The starting design was a 69-residue minibinder that lay with its third and fourth helices, and the loop between them, against a largely helical surface of a sugar phosphate isomerase/epimerase family protein from Jeotgalibaca porci.

Target sequence: MAKIGVQGSTVKQQFQELGVYETMKRLSEIGYKSVEISQVETSPENIAAIKKACEDFGMEVAAMSASLEPQVEGGESLTTHYDKIVADCKAVDADLLRIGMLPISAMASLDLVLEFCEKVNEVTQKLKEDGITLYY

Starting binder sequence: SNVYEEIVNILLEIFKDEPEFEDSLKEIIEKIKKSENQEMILEIVKEFKERKFLPEVIINFLAGYLAAQ

Predicted complex (target, then binder):
């Protein structure tokens, strides 16, 4: 039987209502072995809770999620918070990181396409050097 | 068309030593053949080659660009 994993977006409501630790406990109890962490605030408290749940319940973090650029002013992103995002991945032993789909605005002109691709290219290379594979 | 053929030639050169992307590249080339934006795609792939973007970045971008059309 293949390993059973769940995407974090599937359990977004439980993360918000029960918190990260209890949600991961319940996922473990129904037989999930891994979870993608997405749509969960990556506060120090939540990172610690993820790590503790992995230790307590034998869960694995299949991947973390991040945005390439801030979605709101001051928001966390790979272009503005690279070191913090990598540290979070390391703290939970994740070596896969997912980013969202291409923004529509980046497709409006050749210059905007190239600006987007330059940023993704640079971040992809840096993540590889830190042992993290970026995927979409 | 000559635009389509030029796009394909550029992509084949970029990916000549990248066997892990062979299936993905084939799918992208088939979608490009039907695209109404071949002139823009040509400009984009010329820049991809000149700037030596990573193969995975090129593949993922083109897949998303073509899907959005």
């Amino acid at each position: 039987m293949a390993k059973i994993g769940v995407q974090g977006s599937t359990v977004k409501q439980q993360f918000q209502e029960l918190g990260v630790y209890e949600t991961m406990k319940r996922l473990s109890e129904i037989g999930y072995k891994s979870v993608e962490i997405s749509q969960v605030e990556t506060s120090p408290e939540n990172i610690a809770a993820i790590k503790k749940a992995c230790e307590d319940f034998g869960m694995e973090v299949a991947a973390m999620s991040a945005s390439l650029e801030p979605q709101v002013e001051g928001g966390e992103s790979l272009t503005t918070h690279y070191d913090k995002i990598v540290a979070d991945c390391k703290a939970v032993d994740a070596d896969l990181l997912r980013i969202g789909m291409l923004p529509i605005s980046a497709m409006a002109s050749l210059d905007l396409v190239l600006e987007f691709c330059e940023k993704v290219n640079e971040v992809t290379q840096k993540l590889k050097e830190d042992g993290i594979t970026l995927y979409y | 068309s000559n635009v389509y053929e030029e796009i394909v030639n550029i992509l084949l050169e970029i990916f000549k030593d990248e066997p892990e992307f062979e299936d993905s590249l084939k799918e992208i080339i088939e979608k490009i053949k039907k695209s109404e934006n071949q002139e823009m795609i040509l400009e984009i792939v010329k820049e991809f080659k000149e700037r030596k973007f990573l193969p995975e970045v090129i593949i993922n971008f083109l897949a998303g660009y073509l899907a959005a059309q």

Binder Phe48, Phe53, Val57 and Phe61 covered a hydrophobic stretch around target Val113, Cys117 and Val120, while binder Arg51 and Glu56 formed salt bridges with target Glu118 and Lys128, respectively. All structures and outcomes here were computed, and none was confirmed by experiment. Each round modified the best design so far, called the template.

Round 1 introduced F53I/Y65F. Binder Phe53, in the loop, had touched target Cys117, Glu118 and Asn121, and Tyr65 had rested on target Met107. The variant was predicted to bind worse and was discarded. Phe65 still reached Met107, but Ile53 lost Cys117, suggesting that a branched side chain covered this surface less fully than a ring.

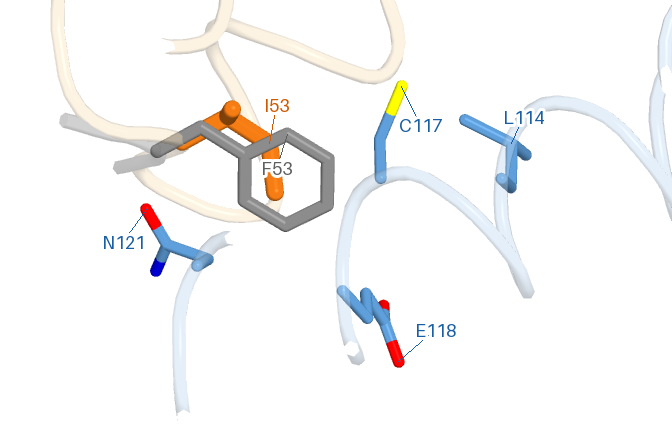
F53I near target Cys117, Glu118 and Asn121, with the old side chain gray, the new one orange and target residues blue. Dashes in these pictures mark polar contacts in a single prediction; the description keeps to bonds found in a majority of the models.

Round 2 made M40F/N60L, where binder Met40 had contacted target Leu110 and Asn60 had contacted target Tyr136. Predicted affinity rose, and this design became the template. Phe40 spread over target Ser109, Leu110 and Val113, while Leu60 reached Val120, Leu134, Tyr135 and Tyr136. Both probably buried more nonpolar surface, although their contributions were not separated.

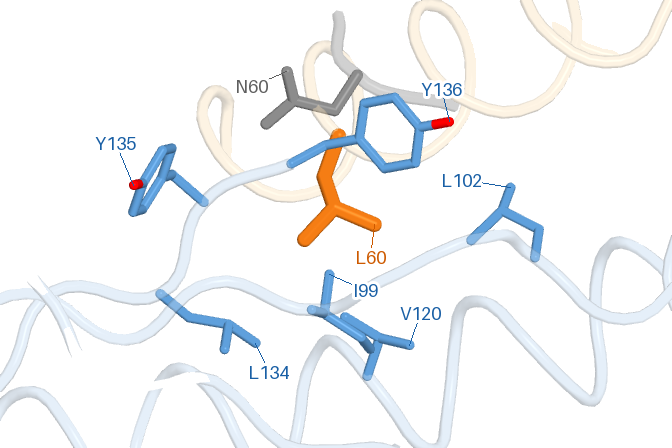
N60L with target Val120, Leu134, Tyr135 and Tyr136.

In round 3, F61A/A63G/G64A altered the fourth helix. Binder Phe61 had lain against target Leu102, Val113, Phe116 and Cys117, whereas Ala63 and Gly64 had only grazed the target. The combination was computed to be unfavorable and was dropped. Ala64 met target Ile104, but Ala61 barely reached Phe116 and Cys117, and Gly63 made no lasting contact. Removing the ring probably left a hydrophobic hollow unfilled.

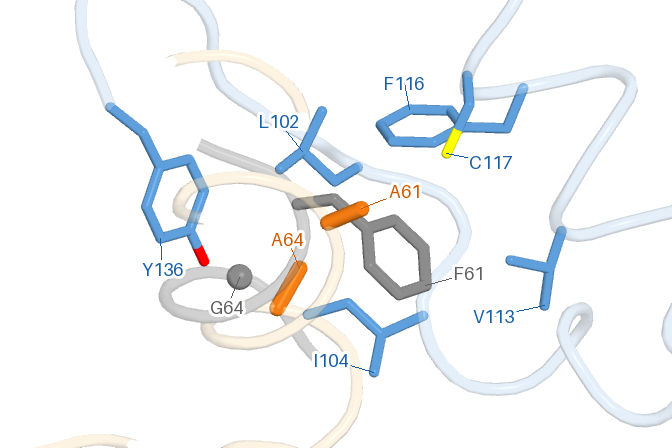
F61A and G64A among target Leu102, Ile104, Val113, Phe116 and Cys117.

Round 4 tested L54E/I59M. Binder Leu54 had touched target Asn121 and Thr124, hydrogen bonding to the former through its backbone, and Ile59 had no persistent partner. Predicted affinity was essentially unchanged, so the template stayed. Glu54 kept the backbone bond and added a hydrogen bond to target Gln125 and a salt bridge to Lys128, while Met59 remained unengaged. The cost of stripping water from these polar groups may have offset their pairing.

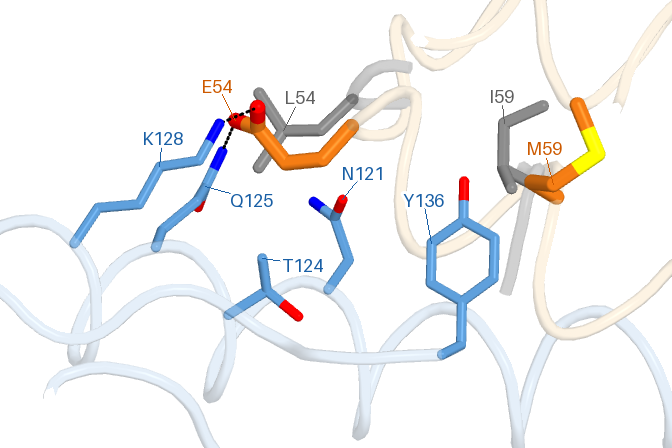
L54E and I59M with target Asn121, Gln125, Lys128 and Tyr136.

Round 5 combined E56K/Y65D. Binder Glu56 had contacted target Thr124 and paired with Lys128, and Tyr65 had covered target Met107. The design was predicted to bind far worse and was set aside. Lys56 hydrogen bonded to the backbone of target Leu134 but lost the salt bridge, and Asp65 disengaged. A positive charge near Lys128 and a carboxylate near Met107 were both plausible liabilities.

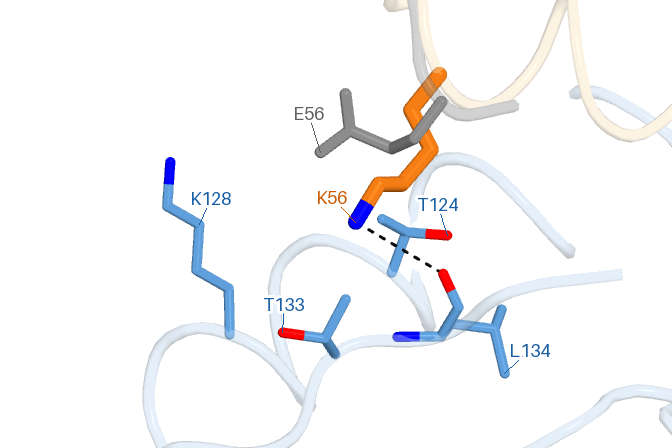
E56K beside target Thr124, Lys128 and Leu134.

Round 6 applied L54E/L60N, replacing binder Leu54, next to target Asn121 and Thr124, and Leu60, which spanned target Val120 and Leu134 to Tyr136. The result was inferior by the score and was not kept. Glu54 again bonded to Gln125 and Lys128, but Asn60 retained only Tyr136. Since L54E had been tolerated in round 4, lost hydrophobic coverage at position 60 was the likelier cause.

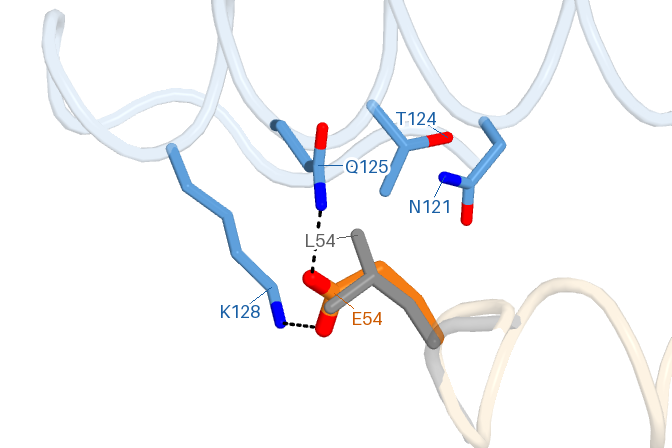
L54E with target Asn121, Gln125 and Lys128.

Round 7 brought together I44V/F53I/L54E. Binder Ile44 had touched target Val113, Phe53 had covered Cys117, Glu118 and Asn121, and Leu54 had adjoined Asn121 and Thr124. Predicted affinity fell, and the template was retained. Val44 contacted Leu110 and Val113, and Glu54 made its polar bonds, but Ile53 missed Cys117 as in round 1, again casting suspicion on removal of the ring. Binder Leu60 also lost much of its reach.

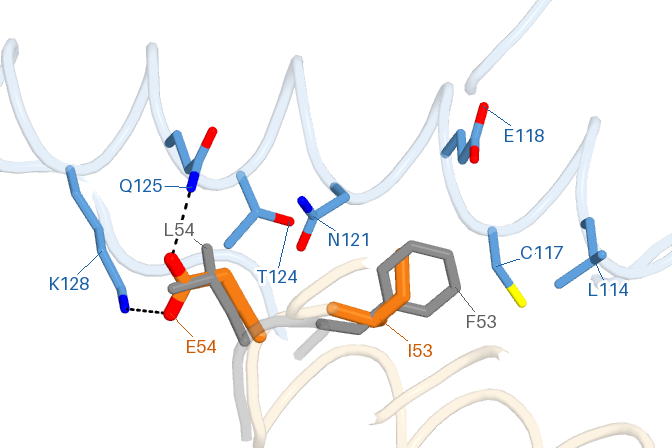
F53I and L54E along target Cys117, Glu118, Asn121, Gln125 and Lys128.

Round 8 introduced L54E/I59M/G64N. Binder Leu54 had sat by target Asn121 and Thr124, Ile59 had been unengaged, and Gly64 had skimmed target Leu102, Met107 and Tyr136. This design was superior by the score and became the template. Asn64 settled against Leu102, Met59 now reached Tyr136, and Glu54 bonded to Gln125 and Lys128. Only G64N distinguished it from the round 4 variant, so that replacement made the difference in this background, perhaps by filling space that glycine had left empty.

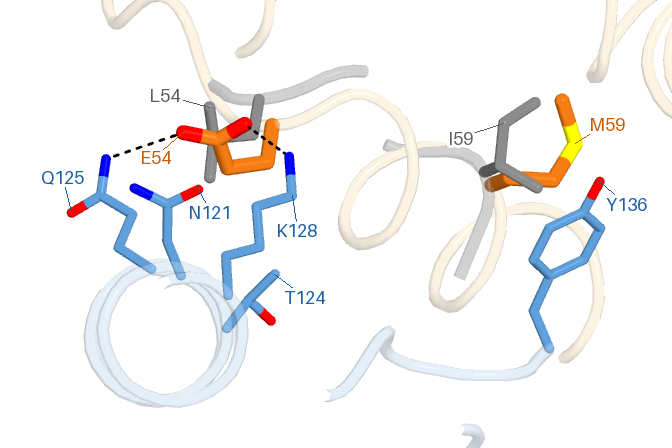
L54E and I59M near target Gln125, Lys128 and Tyr136.

Round 9 made S24A/I28A/Y65F. Binder Ser24, on the second helix, had hydrogen bonded to target Tyr136, Ile28 had lacked a regular partner, and Tyr65 had touched target Met107. The effect was computed to be neutral, and the template stood. Ala24 touched Tyr136 without the bond, Ala28 stayed clear, and Phe65 merely brushed Ile104 and Met107. Neither hydroxyl appeared essential.

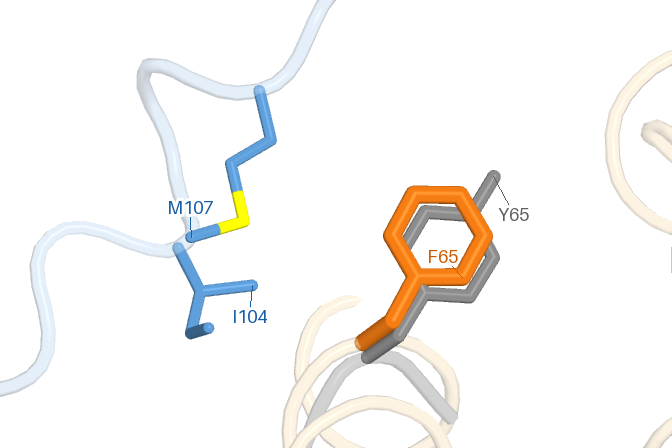
Y65F beside target Ile104 and Met107.

In round 10, I44V/K46R/Y65F changed binder Ile44, on target Val113, Lys46, outside the interface, and Tyr65, on target Met107. The variant was predicted to bind about as well and was not adopted. Val44 and Phe65 kept the same partners and Arg46 found none, as might be expected of conservative replacements.

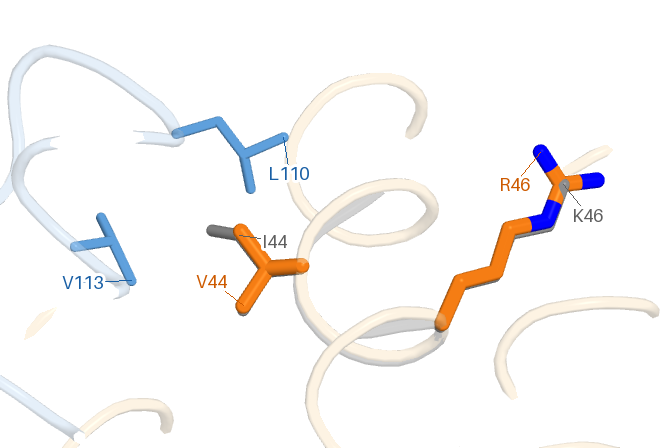
I44V and K46R with target Leu110 and Val113.

Round 11 tested F21I/F48Y, where binder Phe21 had leaned on target Tyr136 and Phe48 on target Cys117. The pair was computed to be unfavorable and was abandoned. Ile21 scarcely reached Tyr136, Tyr48 held no stable contact, and binder Phe61 also lost Cys117. The shorter side chain at 21, or a hydroxyl poorly accommodated at 48, could have been responsible.

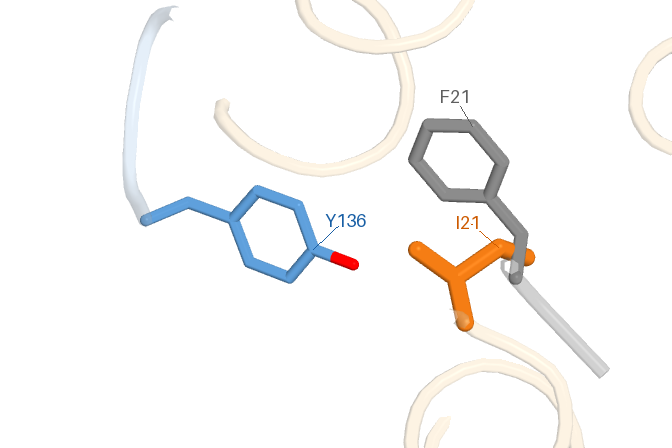
F21I next to target Tyr136.

Round 12 applied F53R/Y65A to the binder rings that had covered target Cys117, Glu118 and Asn121, and target Met107, respectively. Predicted affinity fell sharply, leaving the template in place. Arg53 formed a salt bridge with Glu118, but binder Arg51 lost its own, and Glu54 lost its backbone bond to Asn121. Ala65 met target Ile104 and made a backbone hydrogen bond with it. These new bonds apparently could not compensate for the missing aromatic surfaces and the disturbed loop.

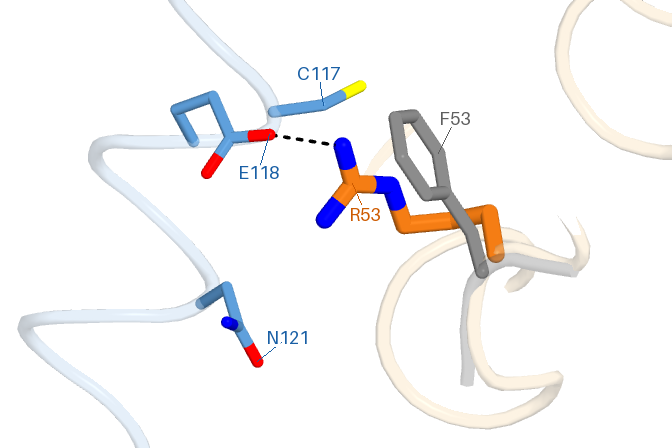
F53R with target Cys117, Glu118 and Asn121, the old binder laid onto the new pose.

Round 13 examined I44V/Y65F, at the binder positions facing target Val113 and Met107. The design was equivalent by the score and was not carried forward. Both contacts survived, suggesting, as in round 10, that slightly smaller hydrophobic residues sufficed.

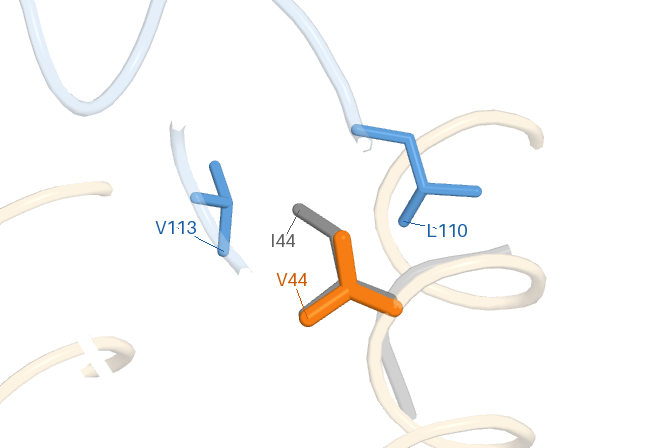
I44V facing target Leu110 and Val113.

Round 14 introduced S24A/E27N. Binder Ser24 had hydrogen bonded to target Tyr136, while Glu27 had no consistent contact. Predicted affinity held level, and the template was kept. Ala24 still touched Tyr136 and Asn27 remained free, again implying that this hydrogen bond contributed little.

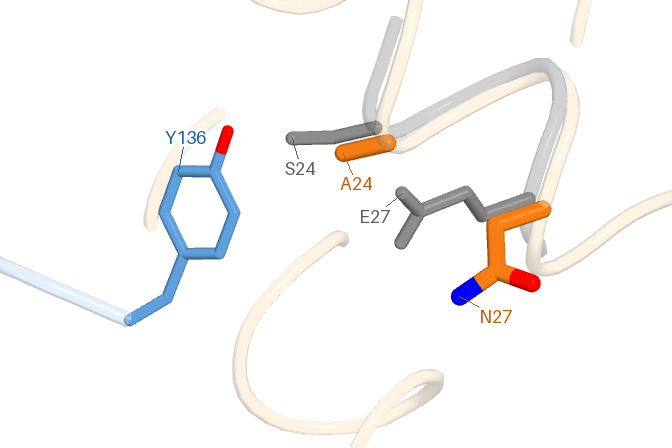
S24A and E27N with target Tyr136.

Round 15 combined K31S/M59I/L60F. Binder Lys31 had been away from the interface, Met59 had touched target Tyr136, and Leu60 had contacted target Leu102, Leu134 and Tyr136. The variant was predicted to bind comparably and did not displace the template. Ser31 stayed clear and Ile59 kept Tyr136, while Phe60 reached Ile99, Leu102, Phe116, Val120 and Leu134. The site seemed to accept either large hydrophobic residue, though the contacts did not explain why wider coverage brought no gain.

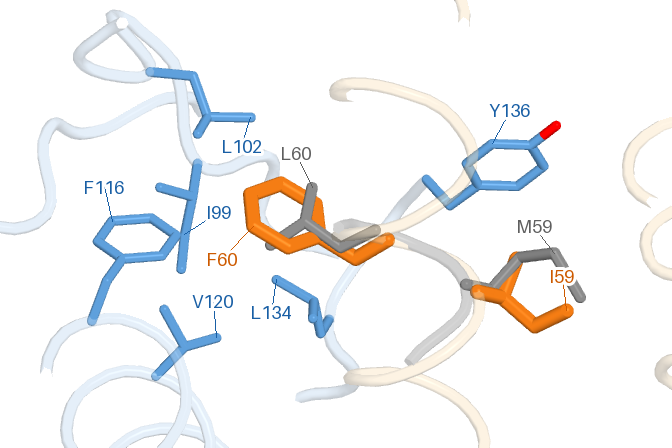
L60F and M59I among target Ile99, Leu102, Phe116, Val120, Leu134 and Tyr136.

Round 16 made F21W/E56Y/A68L. Binder Phe21 had touched target Tyr136, Glu56 had paired with Lys128 and touched Leu134, and Ala68 had glanced off Ile104. The design was inferior by the score and was discarded. Tyr56 lay against target Val120 and Leu134 to Tyr136, and Leu68 reached Met107, but Trp21 disengaged. Loss of the salt bridge or of the contact at 21 may have outweighed the added packing.

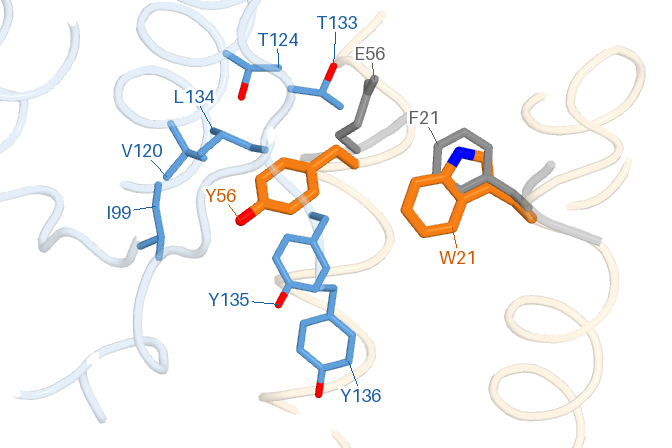
E56Y and F21W with target Val120, Leu134, Tyr135 and Tyr136.

In round 17, F40M/E56K replaced binder Phe40, which had covered target Ser109, Leu110 and Val113, and Glu56, the partner of Lys128 and Leu134. The pair was computed to be strongly unfavorable and was dropped. Met40 kept only Ser109, and Lys56 again exchanged the salt bridge for a bond to the Leu134 backbone. Both designs carrying E56K had fared far worse, consistent with repulsion from Lys128, although the replacement was never tested alone.

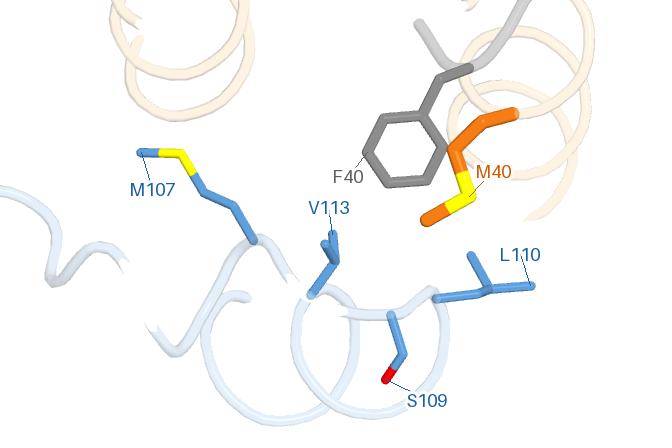
F40M near target Ser109, Leu110 and Val113.

Round 18 tested S24M/R51Y/F53Y. Binder Ser24 had bonded to target Tyr136, Arg51 had touched Leu114 and paired with Glu118, and Phe53 had covered Cys117, Glu118 and Asn121. The variant was predicted to bind worse and was not kept. Met24 still touched Tyr136, but Tyr51 left the interface and Tyr53 retained only Cys117 and Asn121. Leaving Glu118 without these partners was a likely cost.

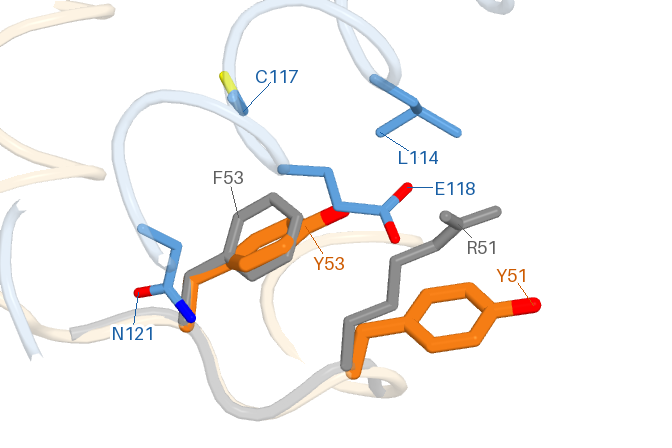
F53Y and R51Y with target Leu114, Cys117, Glu118 and Asn121.

The best design overall was that of round 8, carrying M40F/L54E/I59M/N60L/G64N. It was predicted to bind better than the starting design, with a confidently modelled interface.

Final binder sequence: SNVYEEIVNILLEIFKDEPEFEDSLKEIIEKIKKSENQEFILEIVKEFKERKFEPEVIMLFLANYLAAQ

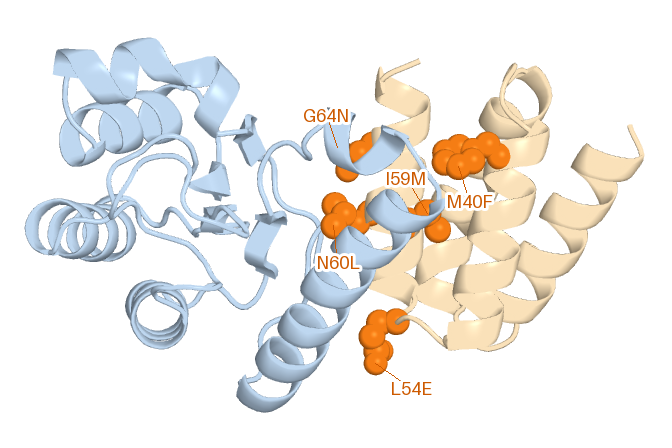
The final complex, with the target pale blue, the binder pale orange and side chains that differ from the start as orange spheres.

Although replacements were always tested in groups, the predictions favored a broad hydrophobic face flanked by complementary charges. On the binder, this meant phenylalanine at 40 over target Leu110 and Val113, at 48, 53 and 61 around Cys117, and at 21 against Tyr136. Leucine or phenylalanine suited position 60 near target Leu102 and Leu134, asparagine was preferred to glycine at 64, and an aromatic ring suited 65 beside Met107. Binder Arg51 and Glu56 matched target Glu118 and Lys128, with Glu54 a compatible addition. Positions 24, 44 and 59 tolerated modest changes. The predictions argued against lysine at 56, small or charged residues at 65, asparagine at 60, and giving up the phenylalanines around Cys117, even in exchange for new polar bonds.